# Mutating a nanobody against signal peptidase I

Our target was signal peptidase I from Allochromatium, a member of the enzyme family that cuts signal peptides from exported proteins. The site was a patch of loops, strand segments and a little helix, mixing hydrophobic and charged side chains.

The target sequence, possibly a single domain: MSLALVTFWRASDYRLGVDVQRFTGEPSCLPFTLFVMHMQADRPPQRGDFVVATMPDSGLPLGARPGARILKRIAGVPGDQIRIEGTELYINGLHRDRLWLAKSLPGKQPGDFDLDLTLADGQYFLLGSTQESFDSRYWGPIHREAIRGYAHPLF

The starting nanobody: QVQLVESGGGLVQTGDSLRLSCAASGRTLSDYVMGWFRQAPGKERELVAAINRGGSYTYYADFAKGRFTISRDNAKNMLYLRMSSLKPEDTAVYYCAALPGIQVRDRAEYYDYWGQGTQVTVSS

Modelled complex:
Amino acid sequence: MSLALVTFWRASDYRLGVDVQRFTGEPSCLPFTLFVMHMQADRPPQRGDFVVATMPDSGLPLGARPGARILKRIAGVPGDQIRIEGTELYINGLHRDRLWLAKSLPGKQPGDFDLDLTLADGQYFLLGSTQESFDSRYWGPIHREAIRGYAHPLF
Amino acid sequence: QVQLVESGGGLVQTGDSLRLSCAASGRTLSDYVMGWFRQAPGKERELVAAINRGGSYTYYADFAKGRFTISRDNAKNMLYLRMSSLKPEDTAVYYCAALPGIQVRDRAEYYDYWGQGTQVTVSS
């Protein structure tokens, strides 16, 4: 009994996650349903990682409340050049995605989200996998301290 | 129209700290992305730091990283710049600037509203 509890506690940084948005309508931007979350952020995020982060306060009502937990993919890392022109997103000069203003943010116009900067140390650009994702295209990059853990897809 | 007034500048010695303030009136700061810029004699105005409307994202020029901290208090309609480990090359007029857009911008030409500036002089 005691050894099993100690072993379970040392593994408690890992959680099994299910994308409940498919059943409840809560925000989710994952291409998979089942995943393991490692709730330790000891290593630097890498491009392509799925991360568990806290929703930033952009000062605008962009989906979930500030402070809510979100799961997104790292699309930009320190040193990357991020450019949004109108509705088009470029990372390091390559077209990466677009903003879907009519679906995501009715009443916003091309140019409202324009951005042109190089990510500093500790700054990351997050993207979800769907058109309706509220991510760094709308609330900008986030700081490293907002990243709480990593997700690893199972299927 | 938002009105911006900087304060807190002055003469300090190398290694000192200083906190600049920017008071806004006419409109609430919560409607703006905010920035601090500086201009040394004979130089162009350059970004020091910028902050988004909610305060969750900050951007710093290379010379400011680790020494300067931008912050905002939307309830008090104030923007701040805490400067530490000041050097003679930090001597400049410091300006508060506001941008009605959504994303942080790092070039002065994007900012619509400006304060009159406050002088910071750092002696050797």

Residues are numbered sequentially along each chain, without an antibody numbering scheme. All structures and binding outcomes here came from a structure prediction model, not from measurement.

At the start, the nanobody's CDR2 loop lay against the target's Pro56, Asp57, Leu117, Gln123, Pro141 and His143, while CDR3 reached Leu60, Lys108, Arg137 and the stretch from Asp112 to Leu115. Each design was made from, and compared with, the best so far, which we will call the parent.

## Arginine in place of Asp106

Our first design put arginine in place of Asp106 in CDR3, and it was predicted to bind much more weakly. The aspartate had only grazed the target's Asp116. A positive charge there might seem attractive, but the model could no longer place the nanobody reliably, and so slight a contact did not explain why.

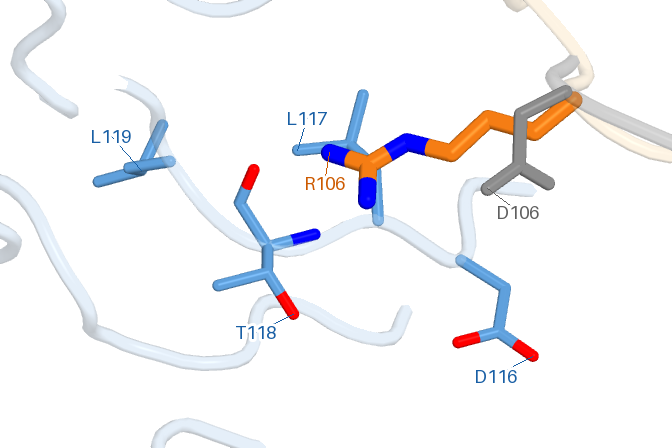
Arginine in place of Asp106, overlaid on the parent's pose near the target's Asp116 and Leu117, with the old side chain gray, the new one orange and target residues blue. The close-ups each come from a single predicted structure, whose polar contacts are dashed; the text goes by what most predictions agree on, which may be fewer bonds.

## Tyrosine in place of Gly54

With tyrosine in place of Gly54 in CDR2, the predicted effect was strongly negative. The glycine had sat at the edge of the target's Asp57, Ser58 and Gly59, and the mutant had no dependable pose. Perhaps this spot left little room for a side chain.

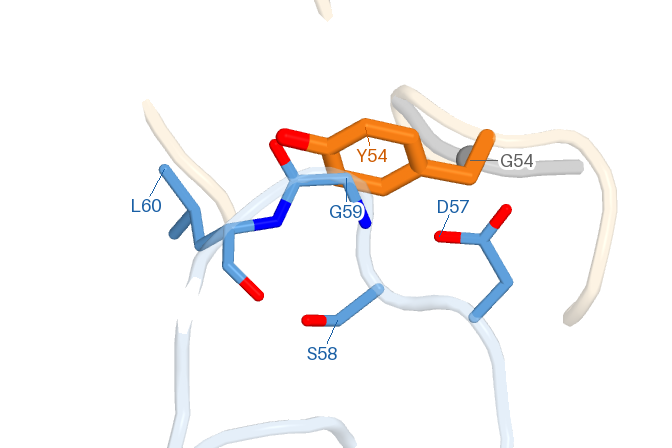
Tyrosine in place of Gly54, overlaid on the parent's pose beside the target's Asp57 to Leu60.

## Lysine in place of Ile102, glutamate in place of Arg105

Next came lysine in place of Ile102 and glutamate in place of Arg105, a design predicted to bind far worse. The isoleucine had packed against the target's Leu60, Lys108, Asp112 and Phe113, and the arginine against its Asp114. No clear pose survived. Each mutation could have brought like charges together, so neither could be singled out.

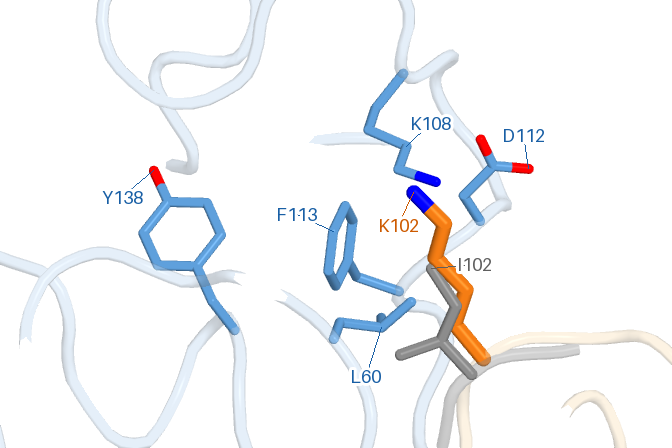
Lysine in place of Ile102, overlaid on the parent's pose among the target's Leu60, Lys108, Asp112 and Phe113.

## Phenylalanine in place of Tyr57, isoleucine in place of Arg105

Phenylalanine in place of Tyr57, together with isoleucine in place of Arg105, was far inferior by the score. The tyrosine had rested on the target's Leu117, Gln123 and Pro141, hydrogen bonding to Gln123. This design removed both its hydroxyl and the positive charge beside the target's Asp114, and the uncertain pose could not tell us which mattered.

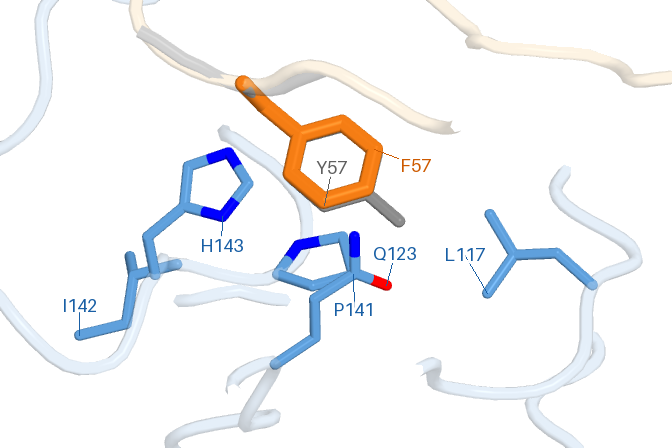
Phenylalanine in place of Tyr57, overlaid on the parent's pose near the target's Leu117, Gln123 and Pro141.

## Asparagine in place of Thr58, valine in place of Gln103

With asparagine in place of Thr58 and valine in place of Gln103, predicted binding weakened sharply. The threonine had hydrogen bonded to the target's Gln123 and His143. The glutamine had lain along the target's Phe113, Asp114 and Leu115 and bonded to the backbone of Arg137, which a valine side chain cannot do. Either change might have caused the loss of a reliable pose.

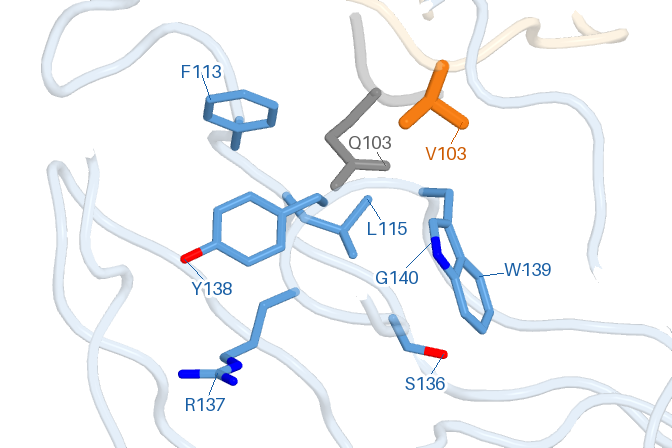
Valine in place of Gln103, with the target's Phe113, Leu115, Arg137 and Tyr138.

## Proline in place of Gln103, lysine in place of Glu109

Proline in place of Gln103 and lysine in place of Glu109 gave a design predicted to bind much worse, with no settled pose. Proline restricts the backbone and could not reproduce the glutamine's bond to the target's Arg137. Glu109 had made no lasting contact, though reversing its charge could still have disturbed CDR3.

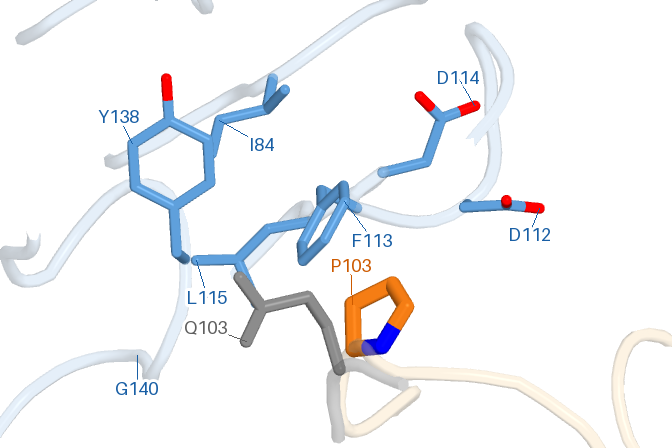
Proline in place of Gln103, overlaid on the parent's pose near the target's Phe113, Asp114 and Leu115.

## Lysine in place of Gly54

For lysine in place of Gly54, the predicted effect was negative. Although the target's Asp57 offered an opposite charge nearby, no convincing complex emerged. Like tyrosine, lysine may have been too much side chain for this spot.

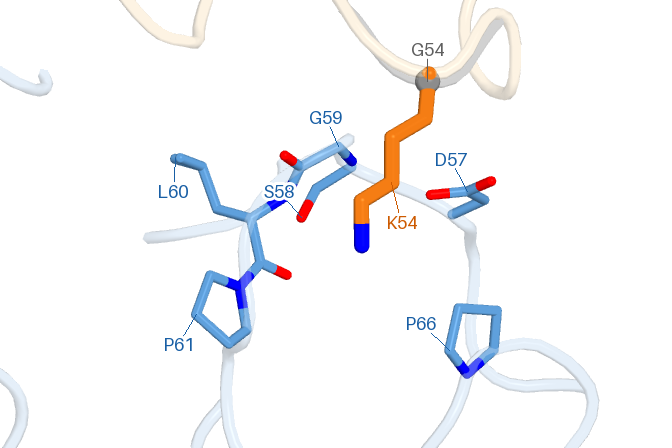
Lysine in place of Gly54, overlaid on the parent's pose beside the target's Asp57 to Pro61.

## Isoleucine in place of Val104, histidine in place of Arg105

A design with isoleucine in place of Val104 and histidine in place of Arg105 was predicted to bind far more weakly. The valine had just brushed the target's Leu115 and Leu117, and histidine, shorter and mostly neutral, was perhaps a poor substitute for arginine beside the target's Asp114. The pose was unreliable, and the two effects were inseparable.

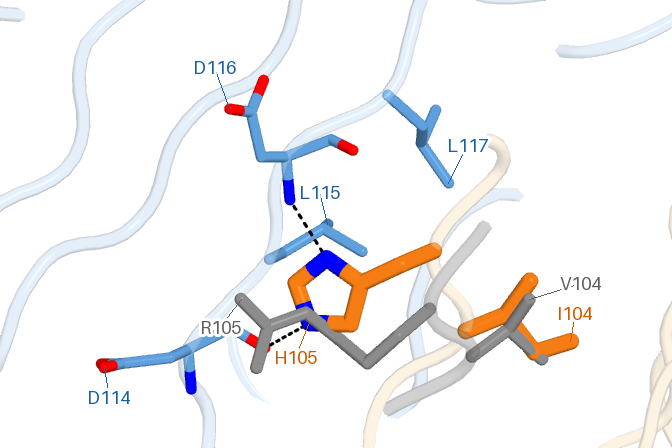
Isoleucine in place of Val104 and histidine in place of Arg105, beside the target's Asp114 to Leu117.

## Glutamate in place of Asp106

Glutamate in place of Asp106 was predicted to bind worse. It kept the charge and added one methylene, yet the pose became uncertain. The faint contact with the target's Asp116 offered little explanation; possibly the short aspartate helped shape CDR3.

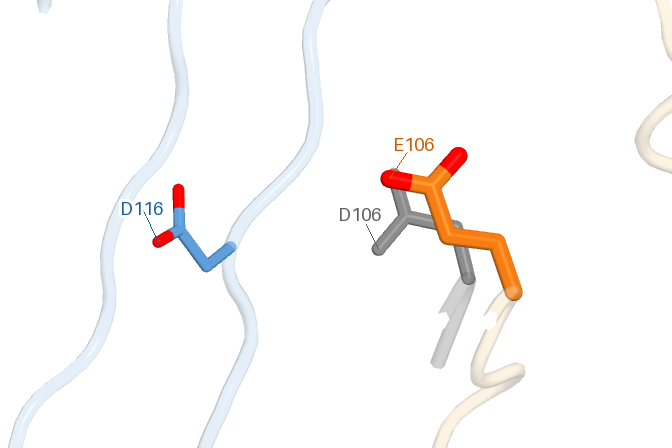
Glutamate in place of Asp106, next to the target's Asp116.

## Asparagine in place of Gly54, tyrosine in place of Gln103

When we combined asparagine in place of Gly54 with tyrosine in place of Gln103, the predicted effect was heavily negative, and the nanobody found no firm placement. The asparagine may have crowded the target's loop at Asp57, or the tyrosine may have been too long to preserve the bond to the target's Arg137.

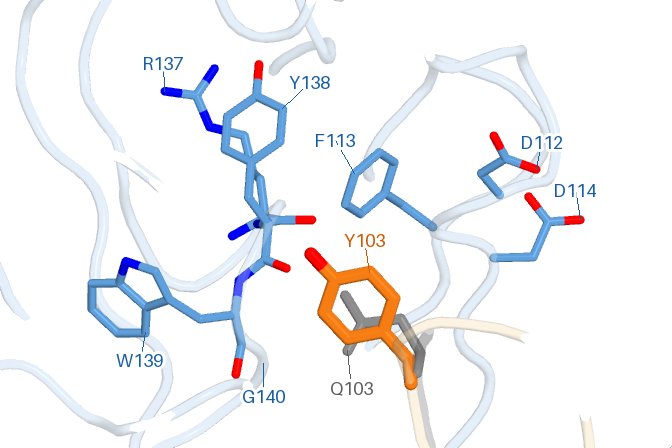
Tyrosine in place of Gln103, overlaid on the parent's pose near the target's Phe113, Arg137 and Tyr138.

## Methionine in place of Tyr57

Methionine in place of Tyr57 was inferior by the score and gave no trustworthy pose. A flexible chain had replaced a flat ring, suggesting that greasiness alone was not enough against the target's Gln123 and Pro141.

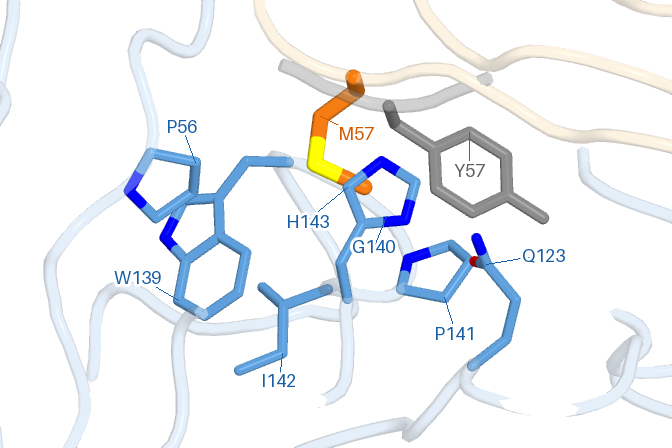
Methionine in place of Tyr57, with the target's Gln123, Pro141 and His143.

## Tyrosine in place of Arg105

With tyrosine in place of Arg105, the nanobody was predicted to bind much more weakly, and its placement was again doubtful. This time the position had changed alone, suggesting that a long, flexible, positive side chain suited the acidic surface around the target's Asp114.

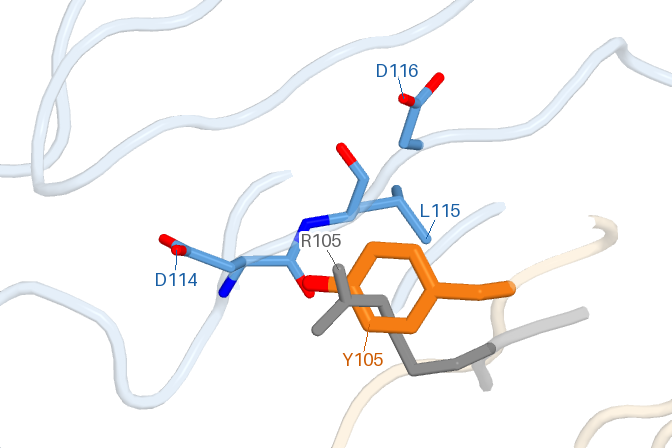
Tyrosine in place of Arg105, beside the target's Asp114, Leu115 and Asp116.

## Histidine in place of Gln103

Histidine in place of Gln103 was predicted to bind far more tightly, and this design became the parent. Like glutamine, histidine touched the target's Phe113 and Leu115 and hydrogen bonded to the backbone of Arg137. It gave up the target's Asp114 and gained Tyr138 and Trp139. A compact polar ring apparently combined the hydrogen bond with a better fit among aromatic neighbors.

Elsewhere, the nanobody's Tyr57 reached the target's His143, its Tyr59 bonded to the backbone of Thr118, and its Arg105 met Leu115.

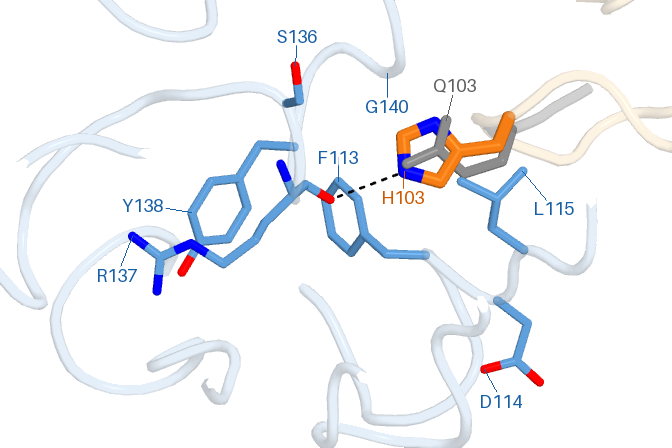
Histidine in place of Gln103, among the target's Phe113, Leu115, Arg137 and Tyr138.

## Serine in place of Gly54

On the new parent, serine in place of Gly54 had a strongly negative predicted effect. Even this small side chain left no reliable pose beside the target's Asp57 to Gly59. Size alone could not explain the severity, so CDR2 may have needed a backbone conformation that glycine adopts most easily.

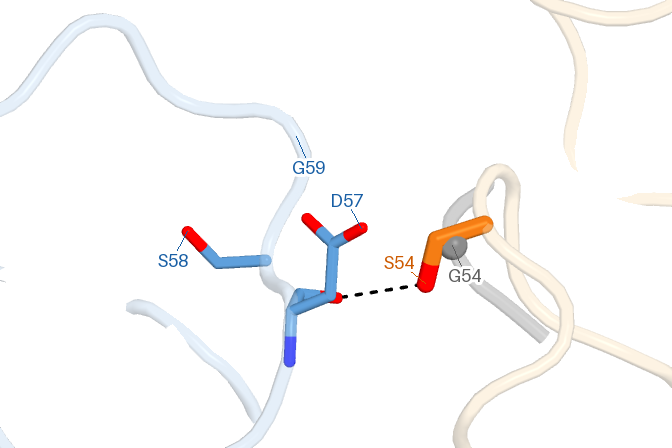
Serine in place of Gly54, beside the target's Asp57, Ser58 and Gly59.

## Tryptophan in place of His103, leucine in place of Asp106

Tryptophan in place of His103, paired with leucine in place of Asp106, was predicted to bind far worse, with no clear pose. The larger ring may have overfilled the space by the target's Phe113 and Tyr138. But Asp106, which now lay against the target's Leu117, had already proved sensitive on its own, so the cause remained open.

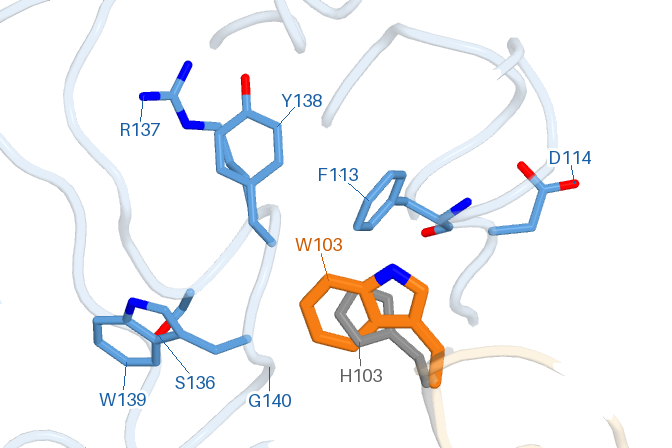
Tryptophan in place of His103, overlaid on the parent's pose near the target's Phe113, Arg137, Tyr138 and Trp139.

## Phenylalanine in place of Tyr57 and of Ile102

With phenylalanine in place of both Tyr57 and Ile102, the design was predicted to bind better and became the parent. The nanobody's Phe57 lost the hydrogen bond to the target's Gln123 but still packed against Gln123, Pro141 and His143, and added Ile142. The neighboring Tyr59 also gained contact with Gln123.

The nanobody's Phe102 kept the isoleucine's partners, the target's Leu60, Lys108, Asp112 and Phe113, and formed a backbone-to-backbone hydrogen bond with Asp112. Neither mutation could be credited alone. Still, the hydroxyl at position 57 looked dispensable, which cast suspicion on the Arg105 mutation in the earlier design with Phe57.

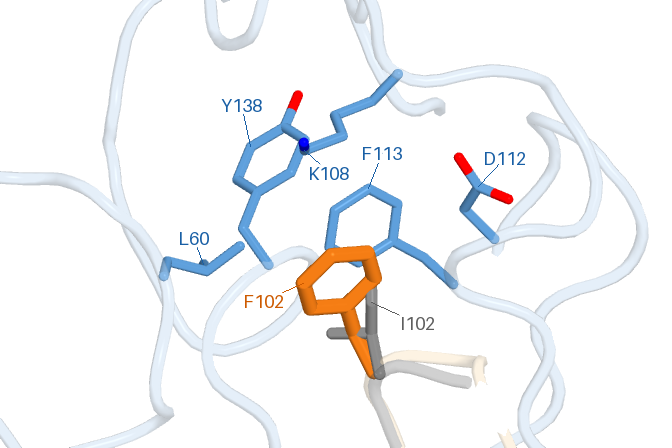
Phenylalanine in place of Ile102, among the target's Leu60, Lys108, Asp112 and Phe113.

## Serine in place of Thr58

Serine in place of Thr58 left predicted binding about the same, so the parent stayed. The side-chain hydrogen bond to the target's His143 disappeared, while the backbone bonds to Gln123 and His143 remained. The backbone probably did most of the work here.

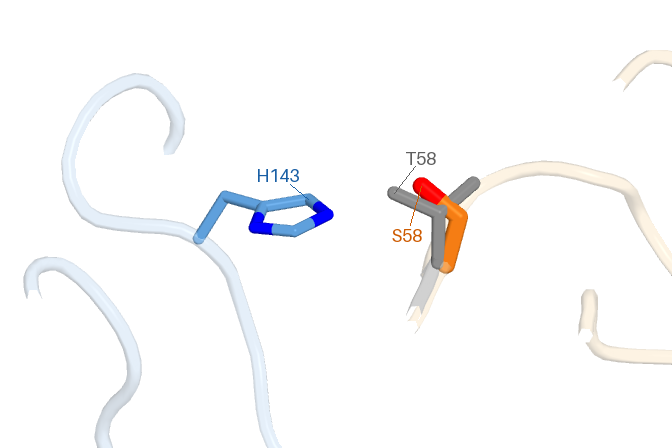
Serine in place of Thr58, next to the target's His143.

## Aspartate in place of Leu99, tyrosine in place of Phe102

For aspartate in place of Leu99 with tyrosine in place of Phe102, the predicted effect was roughly neutral, and neither mutation was kept. Position 99 made no stable contact before or after. Tyrosine retained the phenylalanine's packing and its backbone bond to the target's Asp112. The nanobody's Arg105 lost touch with the target's Asp114, so that contact alone probably did not explain the arginine's value.

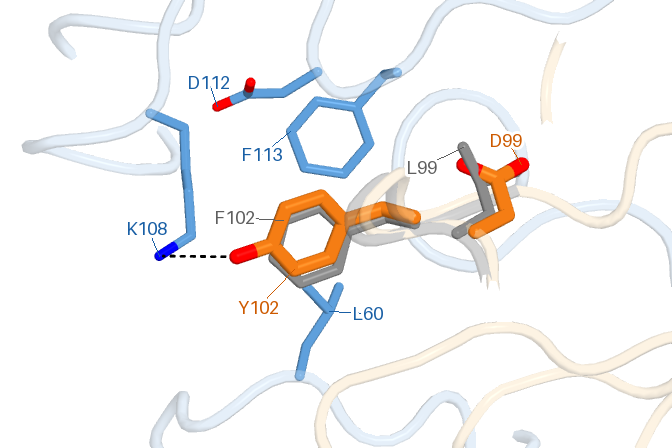
Aspartate in place of Leu99 and tyrosine in place of Phe102, with the target's Leu60, Lys108, Asp112 and Phe113.

## What the target asked of a binder

The best design carried phenylalanine in place of Tyr57 and Ile102, and histidine in place of Gln103. It was predicted to bind far better than the starting nanobody, with a confidently modelled interface.

Its sequence: QVQLVESGGGLVQTGDSLRLSCAASGRTLSDYVMGWFRQAPGKERELVAAINRGGSFTYYADFAKGRFTISRDNAKNMLYLRMSSLKPEDTAVYYCAALPGFHVRDRAEYYDYWGQGTQVTVSS

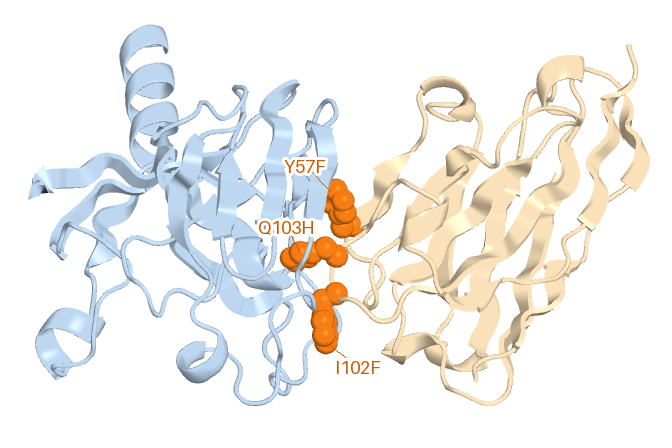
The final complex, with the target pale blue, the nanobody pale orange and the side chains that differ from the start as orange spheres.

In CDR3, the predictions favored histidine at 103, a compact ring that bonded to the backbone of the target's Arg137 while packing against Phe113, Leu115, Tyr138 and Trp139. They accommodated phenylalanine or tyrosine at 102, against the target's Leu60 and Phe113, and favored keeping Arg105 and Asp106 along the target's Asp114 to Leu117.

In CDR2, they favored an aromatic ring at 57 over the target's Pro141, and threonine or serine at 58, with its backbone bonded to the target's Gln123 and His143. The nanobody's Ser56 and Tyr59, never mutated, added bonds to the target's backbone at Asp57 and Thr118.

The predictions argued against replacing Gly54, Arg105 or Asp106, and against methionine at 57. Lysine at 102 and valine, proline, tyrosine or tryptophan at 103 also looked unpromising, though each was tried only alongside another mutation.